The target was the phenylacetic acid degradation protein from Corynebacterium.

Target sequence: MTTEHPILAPGVAEGPEFTHVRTMFDGDRATAEIGAKITALDAGTCEGHFTIRPEMCNGHGTAQGGYLYMFADSIFAGACNSGGDLAVAAHNSIHYIAPAFEGDVVDGVGITRQAWGRNGVVDVTLSIKGKPIAEFRGTFRVLPSKPQNRNA

Starting minibinder sequence: QPRWRLTRVRRVRIDGVWITFSLFRARGRDSRRIRVRVSARQRELLDARARAELAERIARAARAEGAADVDELLADVLR

Predicted complex (target, then binder):
Amino acid sequence: MTTEHPILAPGVAEGPEFTHVRTMFDGDRATAEIGAKITALDAGTCEGHFTIRPEMCNGHGTAQGGYLYMFADSIFAGACNSGGDLAVAAHNSIHYIAPAFEGDVVDGVGITRQAWGRNGVVDVTLSIKGKPIAEFRGTFRVLPSKPQNRNA
Amino acid sequence: QPRWRLTRVRRVRIDGVWITFSLFRARGRDSRRIRVRVSARQRELLDARARAELAERIARAARAEGAADVDELLADVLR
């Protein structure tokens, strides 16, 4: 009955306005597999962290950028879906600033920067011990109030 | 529980640590209420003096947003 969610920390996304966000993360095996935790999510923002494991690193001991991208994408998805409406990604980019190494805890903070009509932009900053290591920008589109007829 | 709207984000550097804090305004009839959130993980990187500096920067941003009771807001954030 009181099972800890593999991604969402206790208290996160618990209101009825977040049902679609909880459904999205309930099925997100990729985010769960990297051990990411979402620690805050509301009103166009999302925060979380994960720890770099040895199998995420290349032969030089630095984390593969794909893991950082995937984590940033999860934070982005949390942020753009925290506005009460279902939203999907349209376009994403990332700039890598500094390396991450095995054992580093990567923090992510995702913030909706602008929204207009059904569109919006979210910035995600990844950092280690308060030092930025990557900047991610994603654009999203809120789905129509009558969604396209589709099964999951 | 009121619905919240993100109204402002600030990034500040304190003792070499970048801190992001977000201000939210309540929707509806309580729209003058302001709430602030700062990552617990980021806050834990700061000692007591640096947390006092963070509190002052939060207070300044909250006043600029028209917060009615900054002391109450800070008590909630810095618990």
């Amino acid at each position: 009955m009181t099972t800890e969610h593999p991604i969402l920390a206790p208290g996160v996304a618990e209101g009825p306005e977040f049902t679609h966000v909880r459904t999205m993360f309930d099925g997100d095996r990729a985010t769960a597999e990297i051990g990411a935790k979402i620690t805050a999510l509301d009103a166009g923002t999302c925060e979380g962290h994960f720890t770099i494991r040895p199998e995420m690193c290349n032969g030089h001991g630095t984390a593969q950028g794909g893991y950082l991208y995937m984590f940033a994408d999860s934070i982005f998805a949390g942020a753009c879906n925290s506005g009460g409406d279902l939203a999907v990604a349209a376009h994403n980019s990332i700039h890598y600033i500094a390396p991450a190494f095995e054992g580093d805890v990567v923090d992510g903070v995702g913030i909706t920067r602008q929204a207009w009509g059904r569109n919006g932009v979210v910035d995600v900053t990844l950092s280690i011990k308060g030092k930025p290591i990557a900047e991610f920008r994603g654009t999203f589109r809120v789905l129509p109030s009558k969604p396209q007829n589709r099964n999951a | 529980q009121p619905r919240w709207r993100l109204t402002r984000v600030r990034r500040v550097r304190i003792d070499g640590v970048w801190i992001t804090f977000s201000l939210f305004r309540a929707r509806g009839r309580d729209s003058r209420r302001i709430r602030v959130r700062v990552s617990a993980r980021q806050r834990e990187l700061l000692d007591a003096r640096a947390r006092a500096e963070l509190a002052e920067r939060i207070a300044r941003a909250a006043r600029a947003e028209g917060a009615a009771d900054v002391d109450e807001l800070l008590a909630d954030v810095l618990r």

All structures and binding changes described here came from a computational model, and none was measured.

## Design 1

The starting binder, the first reference, received p.Arg11Tyr and p.Asp69Asn. Arg11, on strand 1, had formed a salt bridge with target Glu135, while the loop residue Asp69 had no steady target contact. Carrying both mutations, the binder was predicted to be greatly impaired in binding. It could not be placed reliably on the target, so the contacts offered no explanation, and neither mutation could be blamed alone.

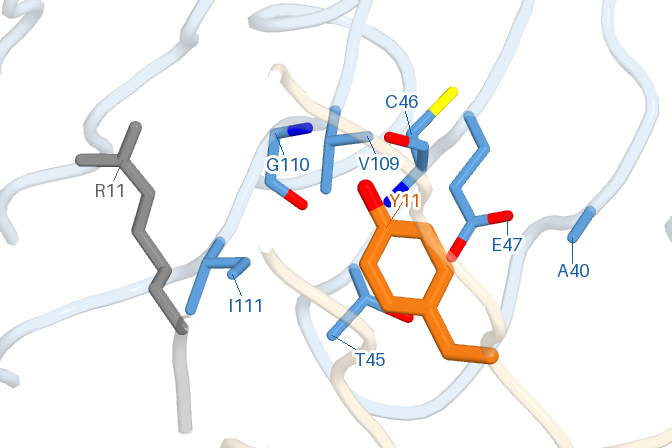
p.Arg11Tyr overlaid on the reference pose, with the old side chain gray, the new one orange, and target residues including Val109 and Ile111 blue. Each close-up shows one of several predicted models, with close polar atoms joined by dashes; the text goes by what most predictions agree on, which may be fewer bonds.

## Design 2

Next came p.Arg35Glu on strand 3 and p.Ser39Tyr in the following loop. Arg35 had no steady partner, and Ser39 had grazed target Glu47. Modelled binding dropped, and no dependable pose emerged. Added negative charge or bulk may have suited this acidic part of the target poorly.

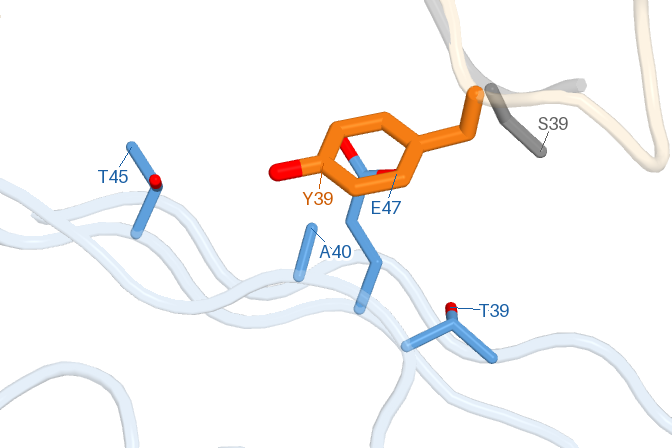
p.Ser39Tyr overlaid on the reference pose, near target Ala40, Thr45 and Glu47.

## Design 3

Here p.Arg11Tyr was paired with p.Ser22Val. Arg11 had bridged to target Glu135, whereas Ser22, on strand 2, had made no lasting contact. Predicted binding improved, and this design became the reference.

Tyr11 found no steady partner, Val22 brushed target Ile111, and binder Pro2 and Phe24 gained packing on target Ala43 and Asp42, respectively. The Glu135 salt bridge was evidently dispensable in this setting. Valine favors strands and may have steadied the sheet, although its effect was not isolated.

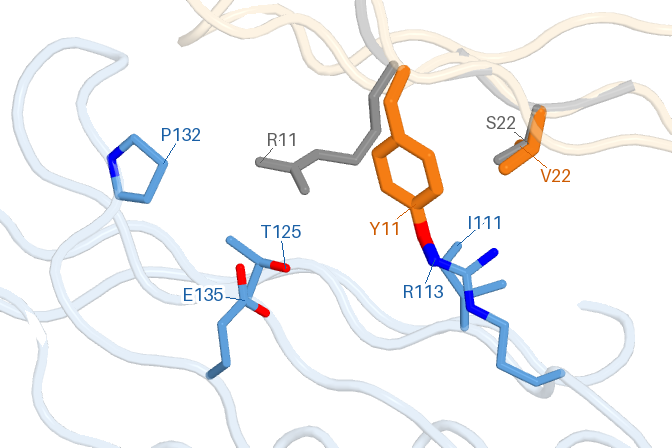
p.Arg11Tyr and p.Ser22Val, with target Ile111, Arg113, Pro132 and Glu135.

## Design 4

This design combined p.Pro2Glu, p.Val9Leu and p.Arg37Leu. Pro2, in the opening loop, had rested on target Ala43, Gly83 and Gly84, and Val9, on strand 1, against target Ile111. Arg37, on strand 3, had lain against target Ala40 and Glu47, hydrogen bonding to Thr45 and forming a salt bridge with Glu47. Modelling suggested a large loss of affinity, with no reliable pose. Leucine could supply neither of arginine's polar interactions, a plausible contributor.

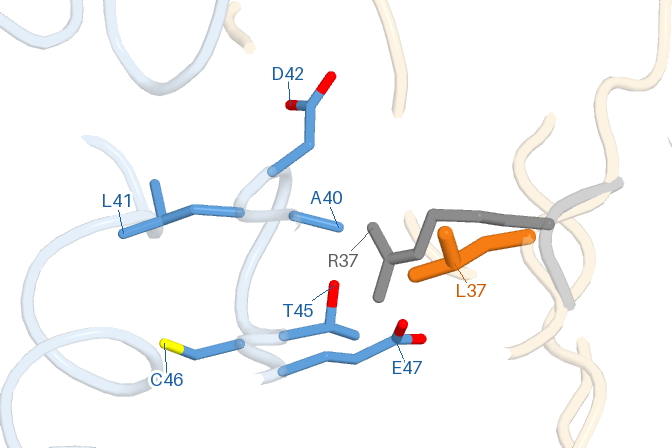
p.Arg37Leu overlaid on the reference pose, among target Ala40, Thr45 and Glu47.

## Design 5

The mutations were p.Leu6Ala and p.Arg35Gln. Leu6, on strand 1, had leaned on target Thr45, and in the current reference Arg35 formed a salt bridge with target Asp42. The variant showed sharply reduced predicted binding, and its placement was uncertain. Either the shorter hydrophobic side chain or the missing charge could have been responsible.

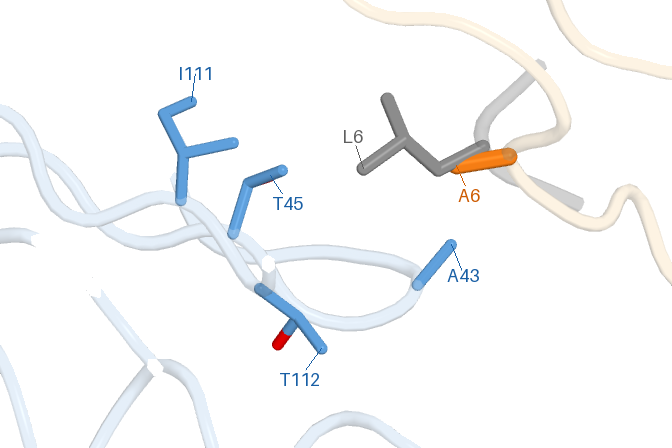
p.Leu6Ala overlaid on the reference pose, near target Ala43, Thr45 and Ile111.

## Design 6

Here p.Arg35Gln came with p.Arg5Leu. Arg35 had paired with target Asp42, while Arg5, on strand 1, had only skimmed target Ala43. With these mutations, the binder was computed to bind far less well than the reference. No pose was convincing. The mutation shared with design 5 cast suspicion on the loss of the Asp42 salt bridge, without proving it.

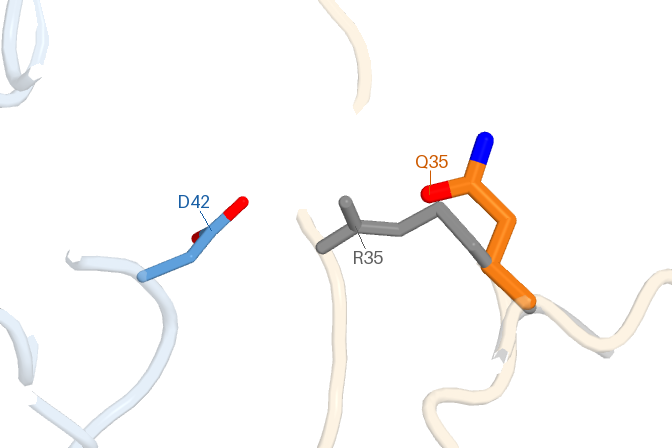
p.Arg35Gln overlaid on the reference pose, beside target Asp42.

## Design 7

The next pair was p.Trp18Arg and p.Arg37Phe. Trp18, on strand 2, had made a backbone-to-backbone hydrogen bond with target Gly130 and lain against Pro132; Arg37 had engaged target Ala40, Thr45 and Glu47. Binding fell steeply in the model, leaving the new contacts undefined. A phenyl ring cannot complement a carboxylate, and arginine may have been a poor neighbor for the target proline.

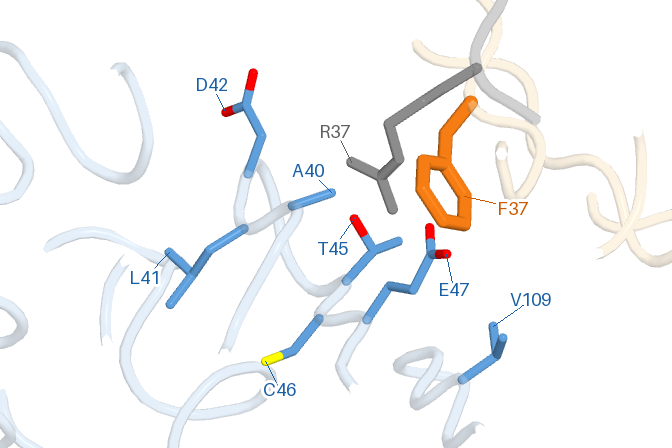
p.Arg37Phe, with target Ala40, Asp42, Thr45 and Glu47.

## Design 8

This design carried p.Arg3Gln, p.Phe24Tyr and p.Leu45Val. The loop residue Arg3 had grazed target Glu17; Phe24, on strand 2, had covered target Asp42, Ala43 and Thr45; and Leu45, on helix 1, had met target Lys129. Predicted binding deteriorated severely, and no clear pose remained. The added hydroxyl may have been hard to accommodate, or valine too short to reach the lysine.

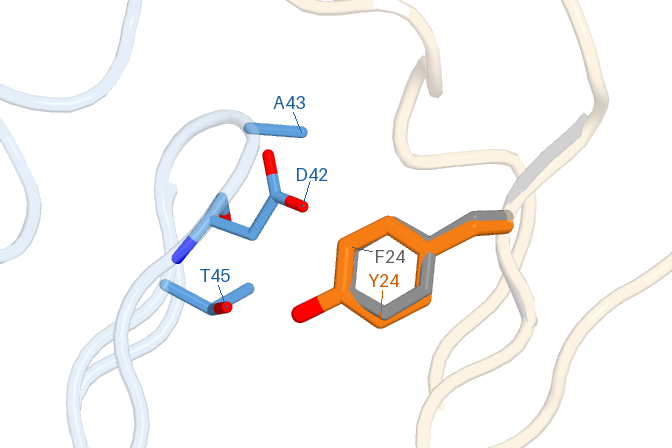
p.Phe24Tyr overlaid on the reference pose, against target Asp42, Ala43 and Thr45.

## Design 9

The reversion p.Tyr11Arg was joined by p.Trp18Ser and p.Phe24Arg. Tyr11 had lacked a steady partner, Trp18 had contacted target Gly130 and Pro132, and Phe24 had sat over target Asp42, Ala43 and Thr45. The calculation indicated that the binder lost much of its affinity, and gave no trustworthy placement. Exchanging both contacting aromatics for polar side chains probably removed useful packing.

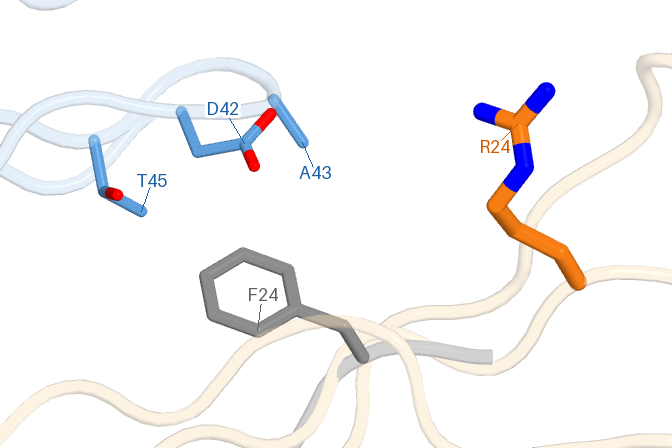
p.Phe24Arg overlaid on the reference pose, facing target Asp42, Ala43 and Thr45.

## Design 10

The mutations p.Arg3Ile and p.Gln42Lys altered lightly engaged positions: Arg3 had brushed target Glu17, and binder Gln42, on helix 1, target Val109. The variant showed much weaker computed binding and could not be positioned with confidence. Such marginal contacts did not explain so large a loss.

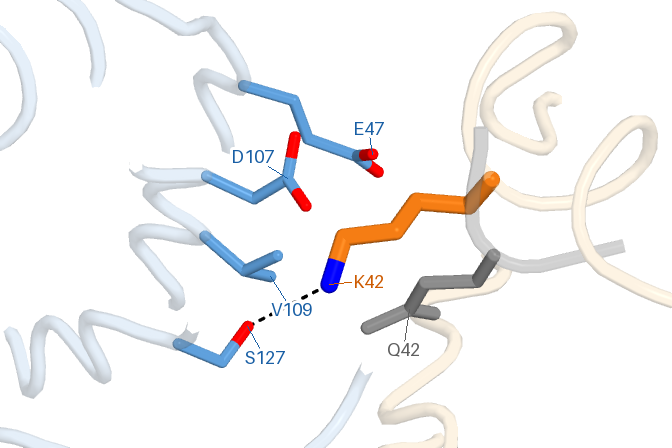
p.Gln42Lys, with target Glu47, Asp107, Val109 and Ser127.

## Design 11

Together, p.Arg37Gln and p.Ser39Arg moved an arginine from strand 3 into the adjoining loop. Arg37 had held target Ala40, Thr45 and Glu47, the last of which Ser39 just reached. So altered, the binder was predicted to be badly impaired, with no settled pose. A nearby positive charge apparently did not substitute for the geometry of Arg37, though Arg39 may have done harm of its own.

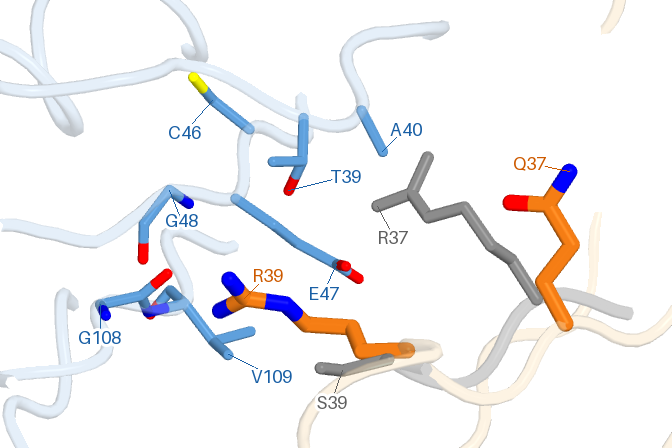
p.Arg37Gln and p.Ser39Arg overlaid on the reference pose, near target Ala40, Glu47 and Val109.

## Design 12

This design introduced p.Arg60Glu on helix 2 and p.Leu74Val on helix 3, where neither old residue had steadily touched the target. Modelled binding rose, and both mutations passed into the new reference.

The new side chains also made no steady contact, but binder Thr20 gained packing against target Ile111. An indirect effect on the fold or overall charge was possible; the contacts at the mutated sites gave no reason.

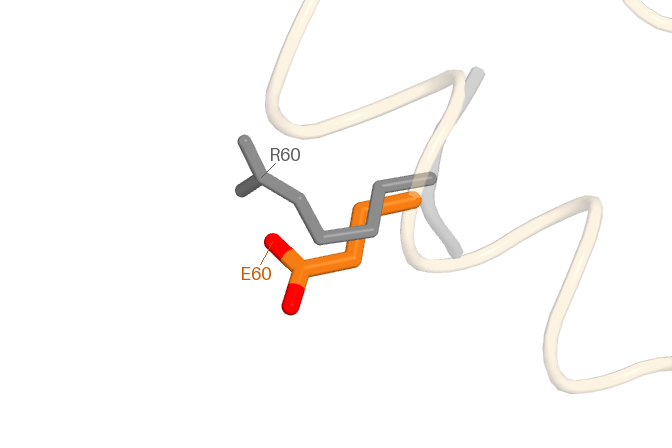
p.Arg60Glu, with no target residue close enough to be drawn.

## Design 13

Next were p.Leu6Phe and p.Leu45Met. Leu6 had rested on target Thr45, and binder Leu45 on target Lys129. Predicted binding worsened greatly against the reference, and the pose was unresolved. Both replacements were hydrophobic, which suggested that shape mattered at one or both sites.

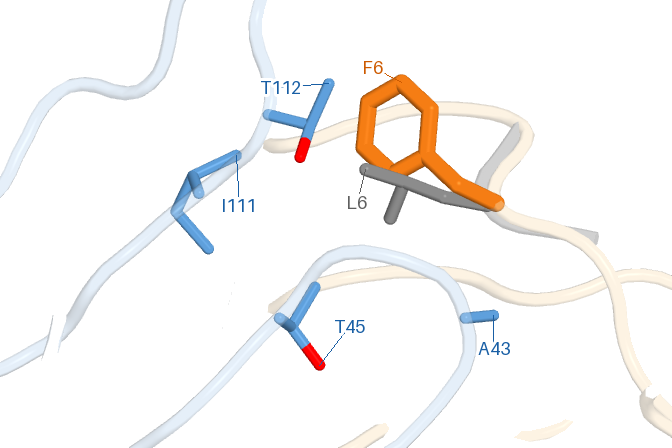
p.Leu6Phe overlaid on the reference pose, near target Thr45, Ile111 and Thr112.

## Design 14

Here p.Phe24Tyr accompanied p.Arg37Glu. Both old residues had contacted target Thr45, with Phe24 also on Asp42 and Ala43, and Arg37 on Ala40 and Glu47. Modelling pointed to a large loss of affinity and yielded no credible pose. Repulsion between the new glutamate and target Glu47 was a likely factor, inseparable from any cost of the tyrosine.

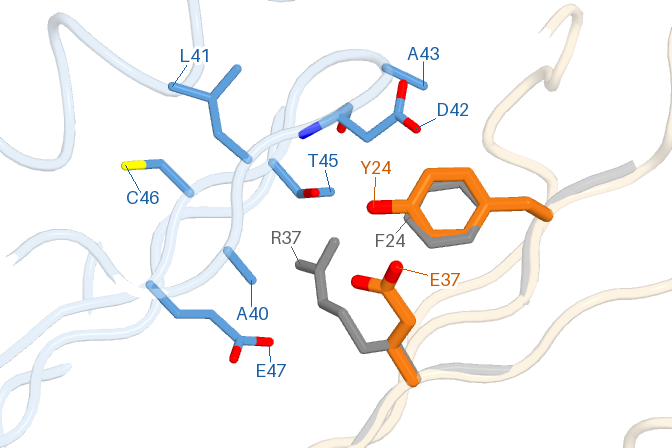
p.Arg37Glu and p.Phe24Tyr overlaid on the reference pose, with target Asp42, Thr45 and Glu47.

## Design 15

The mutations p.Tyr11Trp and p.Phe24Trp enlarged two aromatics. In this reference Tyr11 had lightly touched target Ile111 and Arg113, and Phe24 still covered target Asp42, Ala43 and Thr45. The variant showed greatly reduced predicted binding.

Trp11 grazed target Pro132, while Trp24 kept the old packing and added a hydrogen bond to the backbone of target Ala43. Binder Arg37, however, gave up its hydrogen bond to target Thr45 and salt bridge with Glu47 for a salt bridge with Asp42, and binder Ser39 hydrogen bonded to Glu47. The new bonds seemingly did not repay that rearrangement.

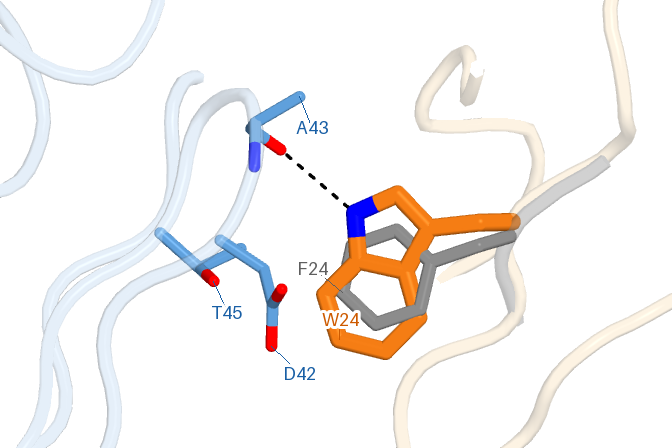
p.Phe24Trp, with target Asp42, Ala43 and Thr45.

## Design 16

This design combined p.Trp18Leu, p.Val36Ala and p.Asp69Asn. Trp18 had bonded through its backbone to target Gly130 and lain on Pro132; neither Val36, on strand 3, nor Asp69 had a steady target contact. Carrying all three, the binder was predicted to bind better, and it became the reference.

Leu18 preserved the backbone hydrogen bond without the proline packing, and Ala36 and Asn69 remained unengaged. The indole thus appeared unnecessary, but no new contact explained the gain. Both mutations from design 1 were now present, a reminder that effects can depend on the surrounding sequence.

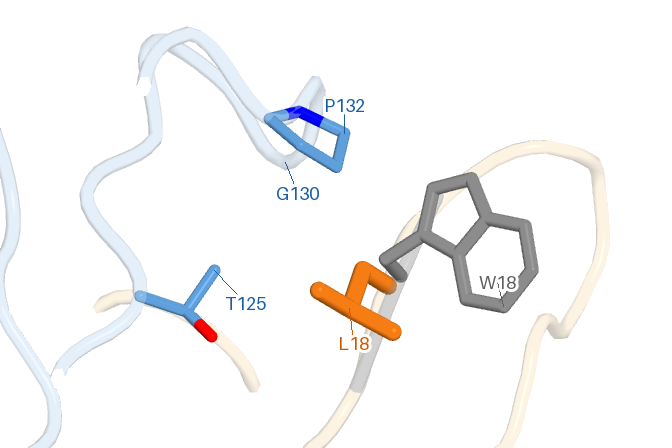
p.Trp18Leu, with target Thr125, Gly130 and Pro132.

## Design 17

The pair p.Gln1Asn and p.Val9Ile was chemically conservative. Terminal Gln1 had skimmed target Glu17 and Gly83, and Val9 had pressed against target Ile111. Binding dropped sharply in the model.

Asn1 brushed the same residues and target Gly84, and Ile9 stayed on Ile111, joined by binder Val22. Binder Pro2 lost its packing on target Gly84, as did Arg37 on target Glu47. The extra bulk may have shifted the sheet, though these small changes hardly accounted for the size of the loss.

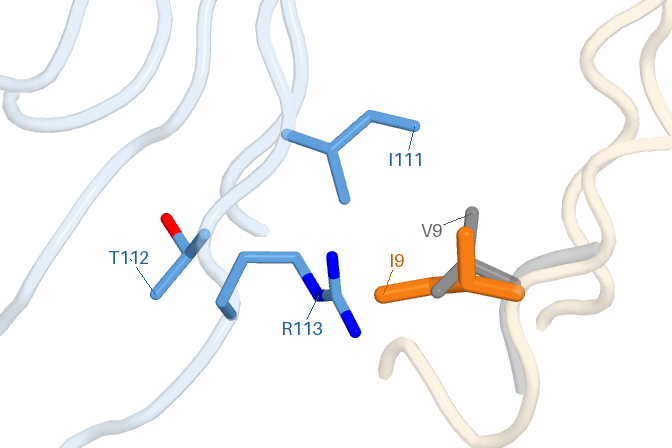
p.Val9Ile, with target Ile111, Thr112 and Arg113.

## Design 18

Next came p.Pro2Asn and p.Arg37Tyr. Pro2 had lain on target Gly83 and Gly84, and Arg37 had engaged target Ala40, Thr45 and Glu47. Computed binding fell far below that of the reference.

Asn2 met target Ala43 and hydrogen bonded to Asp42 and the Ser82 backbone. Tyr37 kept target Ala40 and, like binder Ser39, hydrogen bonded to Glu47. Binder Val22 gained packing on target Thr45, while binder Arg41 lost it on Val105. Neutral hydrogen bonds probably replaced the salt bridge poorly, and losing proline may have loosened the loop.

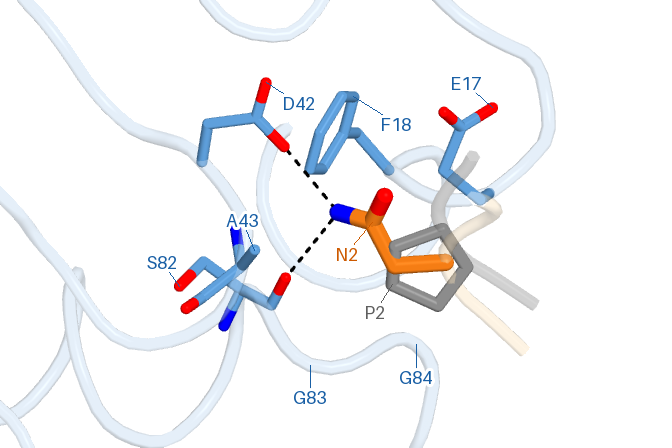
p.Pro2Asn, with target Asp42, Ala43, Ser82, Gly83 and Gly84.

## Design 19

The mutations were p.Leu18Asp and p.Ser39Arg. Leu18 had made the backbone hydrogen bond to target Gly130, and Ser39 had just reached target Glu47. Modelling suggested a large loss of affinity, with no reliable placement. Aspartate, a poor strand former, may have disturbed the backbone pairing, or arginine may have crowded the loop.

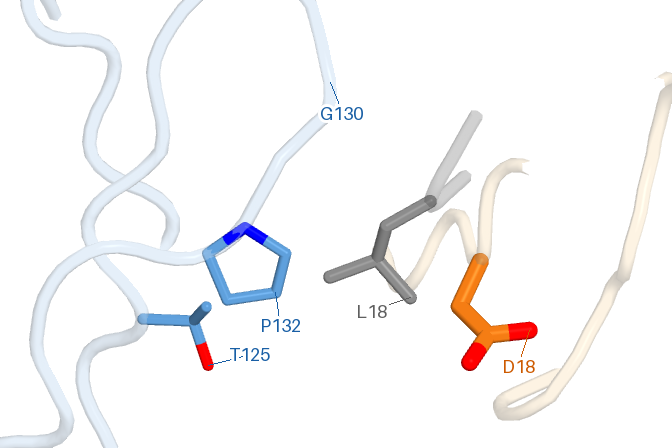
p.Leu18Asp overlaid on the reference pose, near target Thr125, Gly130 and Pro132.

## The final design

Design 16 was the best overall, with far better predicted binding than the start. It carried p.Arg11Tyr, p.Trp18Leu, p.Ser22Val, p.Val36Ala, p.Arg60Glu, p.Asp69Asn and p.Leu74Val, and its interface was modelled with confidence.

Final sequence: QPRWRLTRVRYVRIDGVLITFVLFRARGRDSRRIRARVSARQRELLDARARAELAERIAEAARAEGAANVDELVADVLR

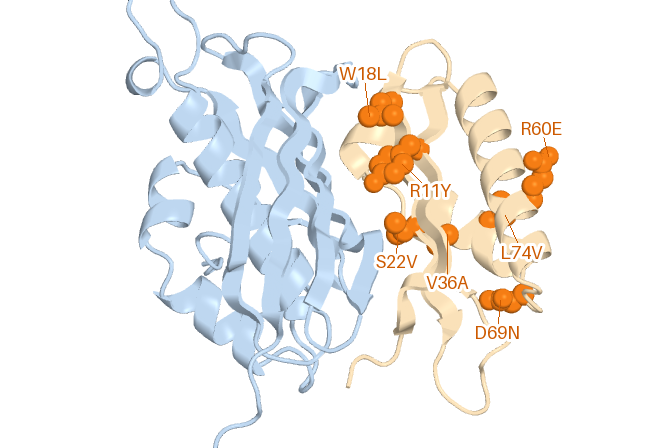
The whole final complex, with the target pale blue, the binder pale orange, and side chains that differ from the start as orange spheres.

## What the target wanted

The predictions favored binder arginines facing the target's acidic residues: Arg35 at Asp42, Arg37 at Glu47 and Thr45, and Arg41 at Asp107, beside His49 and Val105. Every design replacing Arg37, whether with leucine, phenylalanine, glutamine, glutamate or tyrosine, fared far worse. Mutations always came in groups, so individual preferences remained inferences, and Arg41 was never varied.

Around these charges, the predictions favored closely fitted, mostly nonpolar packing: binder Pro2 on target Gly83 and Gly84, Leu6 on Thr45, Val9 on Ile111, Thr20 on Val109 and Ile111, Phe24 over Asp42, Ala43 and Thr45, and Leu45 on Lys129. Binder position 18 supplied a backbone hydrogen bond to target Gly130 with either tryptophan or leucine, whereas designs with arginine, serine or aspartate there did poorly.

The predictions disfavored neutralizing or reversing the charge of binder Arg35 or Arg37, resizing Leu6, Val9 or Phe24, replacing Pro2 or Leu45, and enlarging Ser39, even where new hydrogen bonds appeared. The predicted gains came from mutations at the edge of the interface or away from it that left the central salt bridges and packing in place.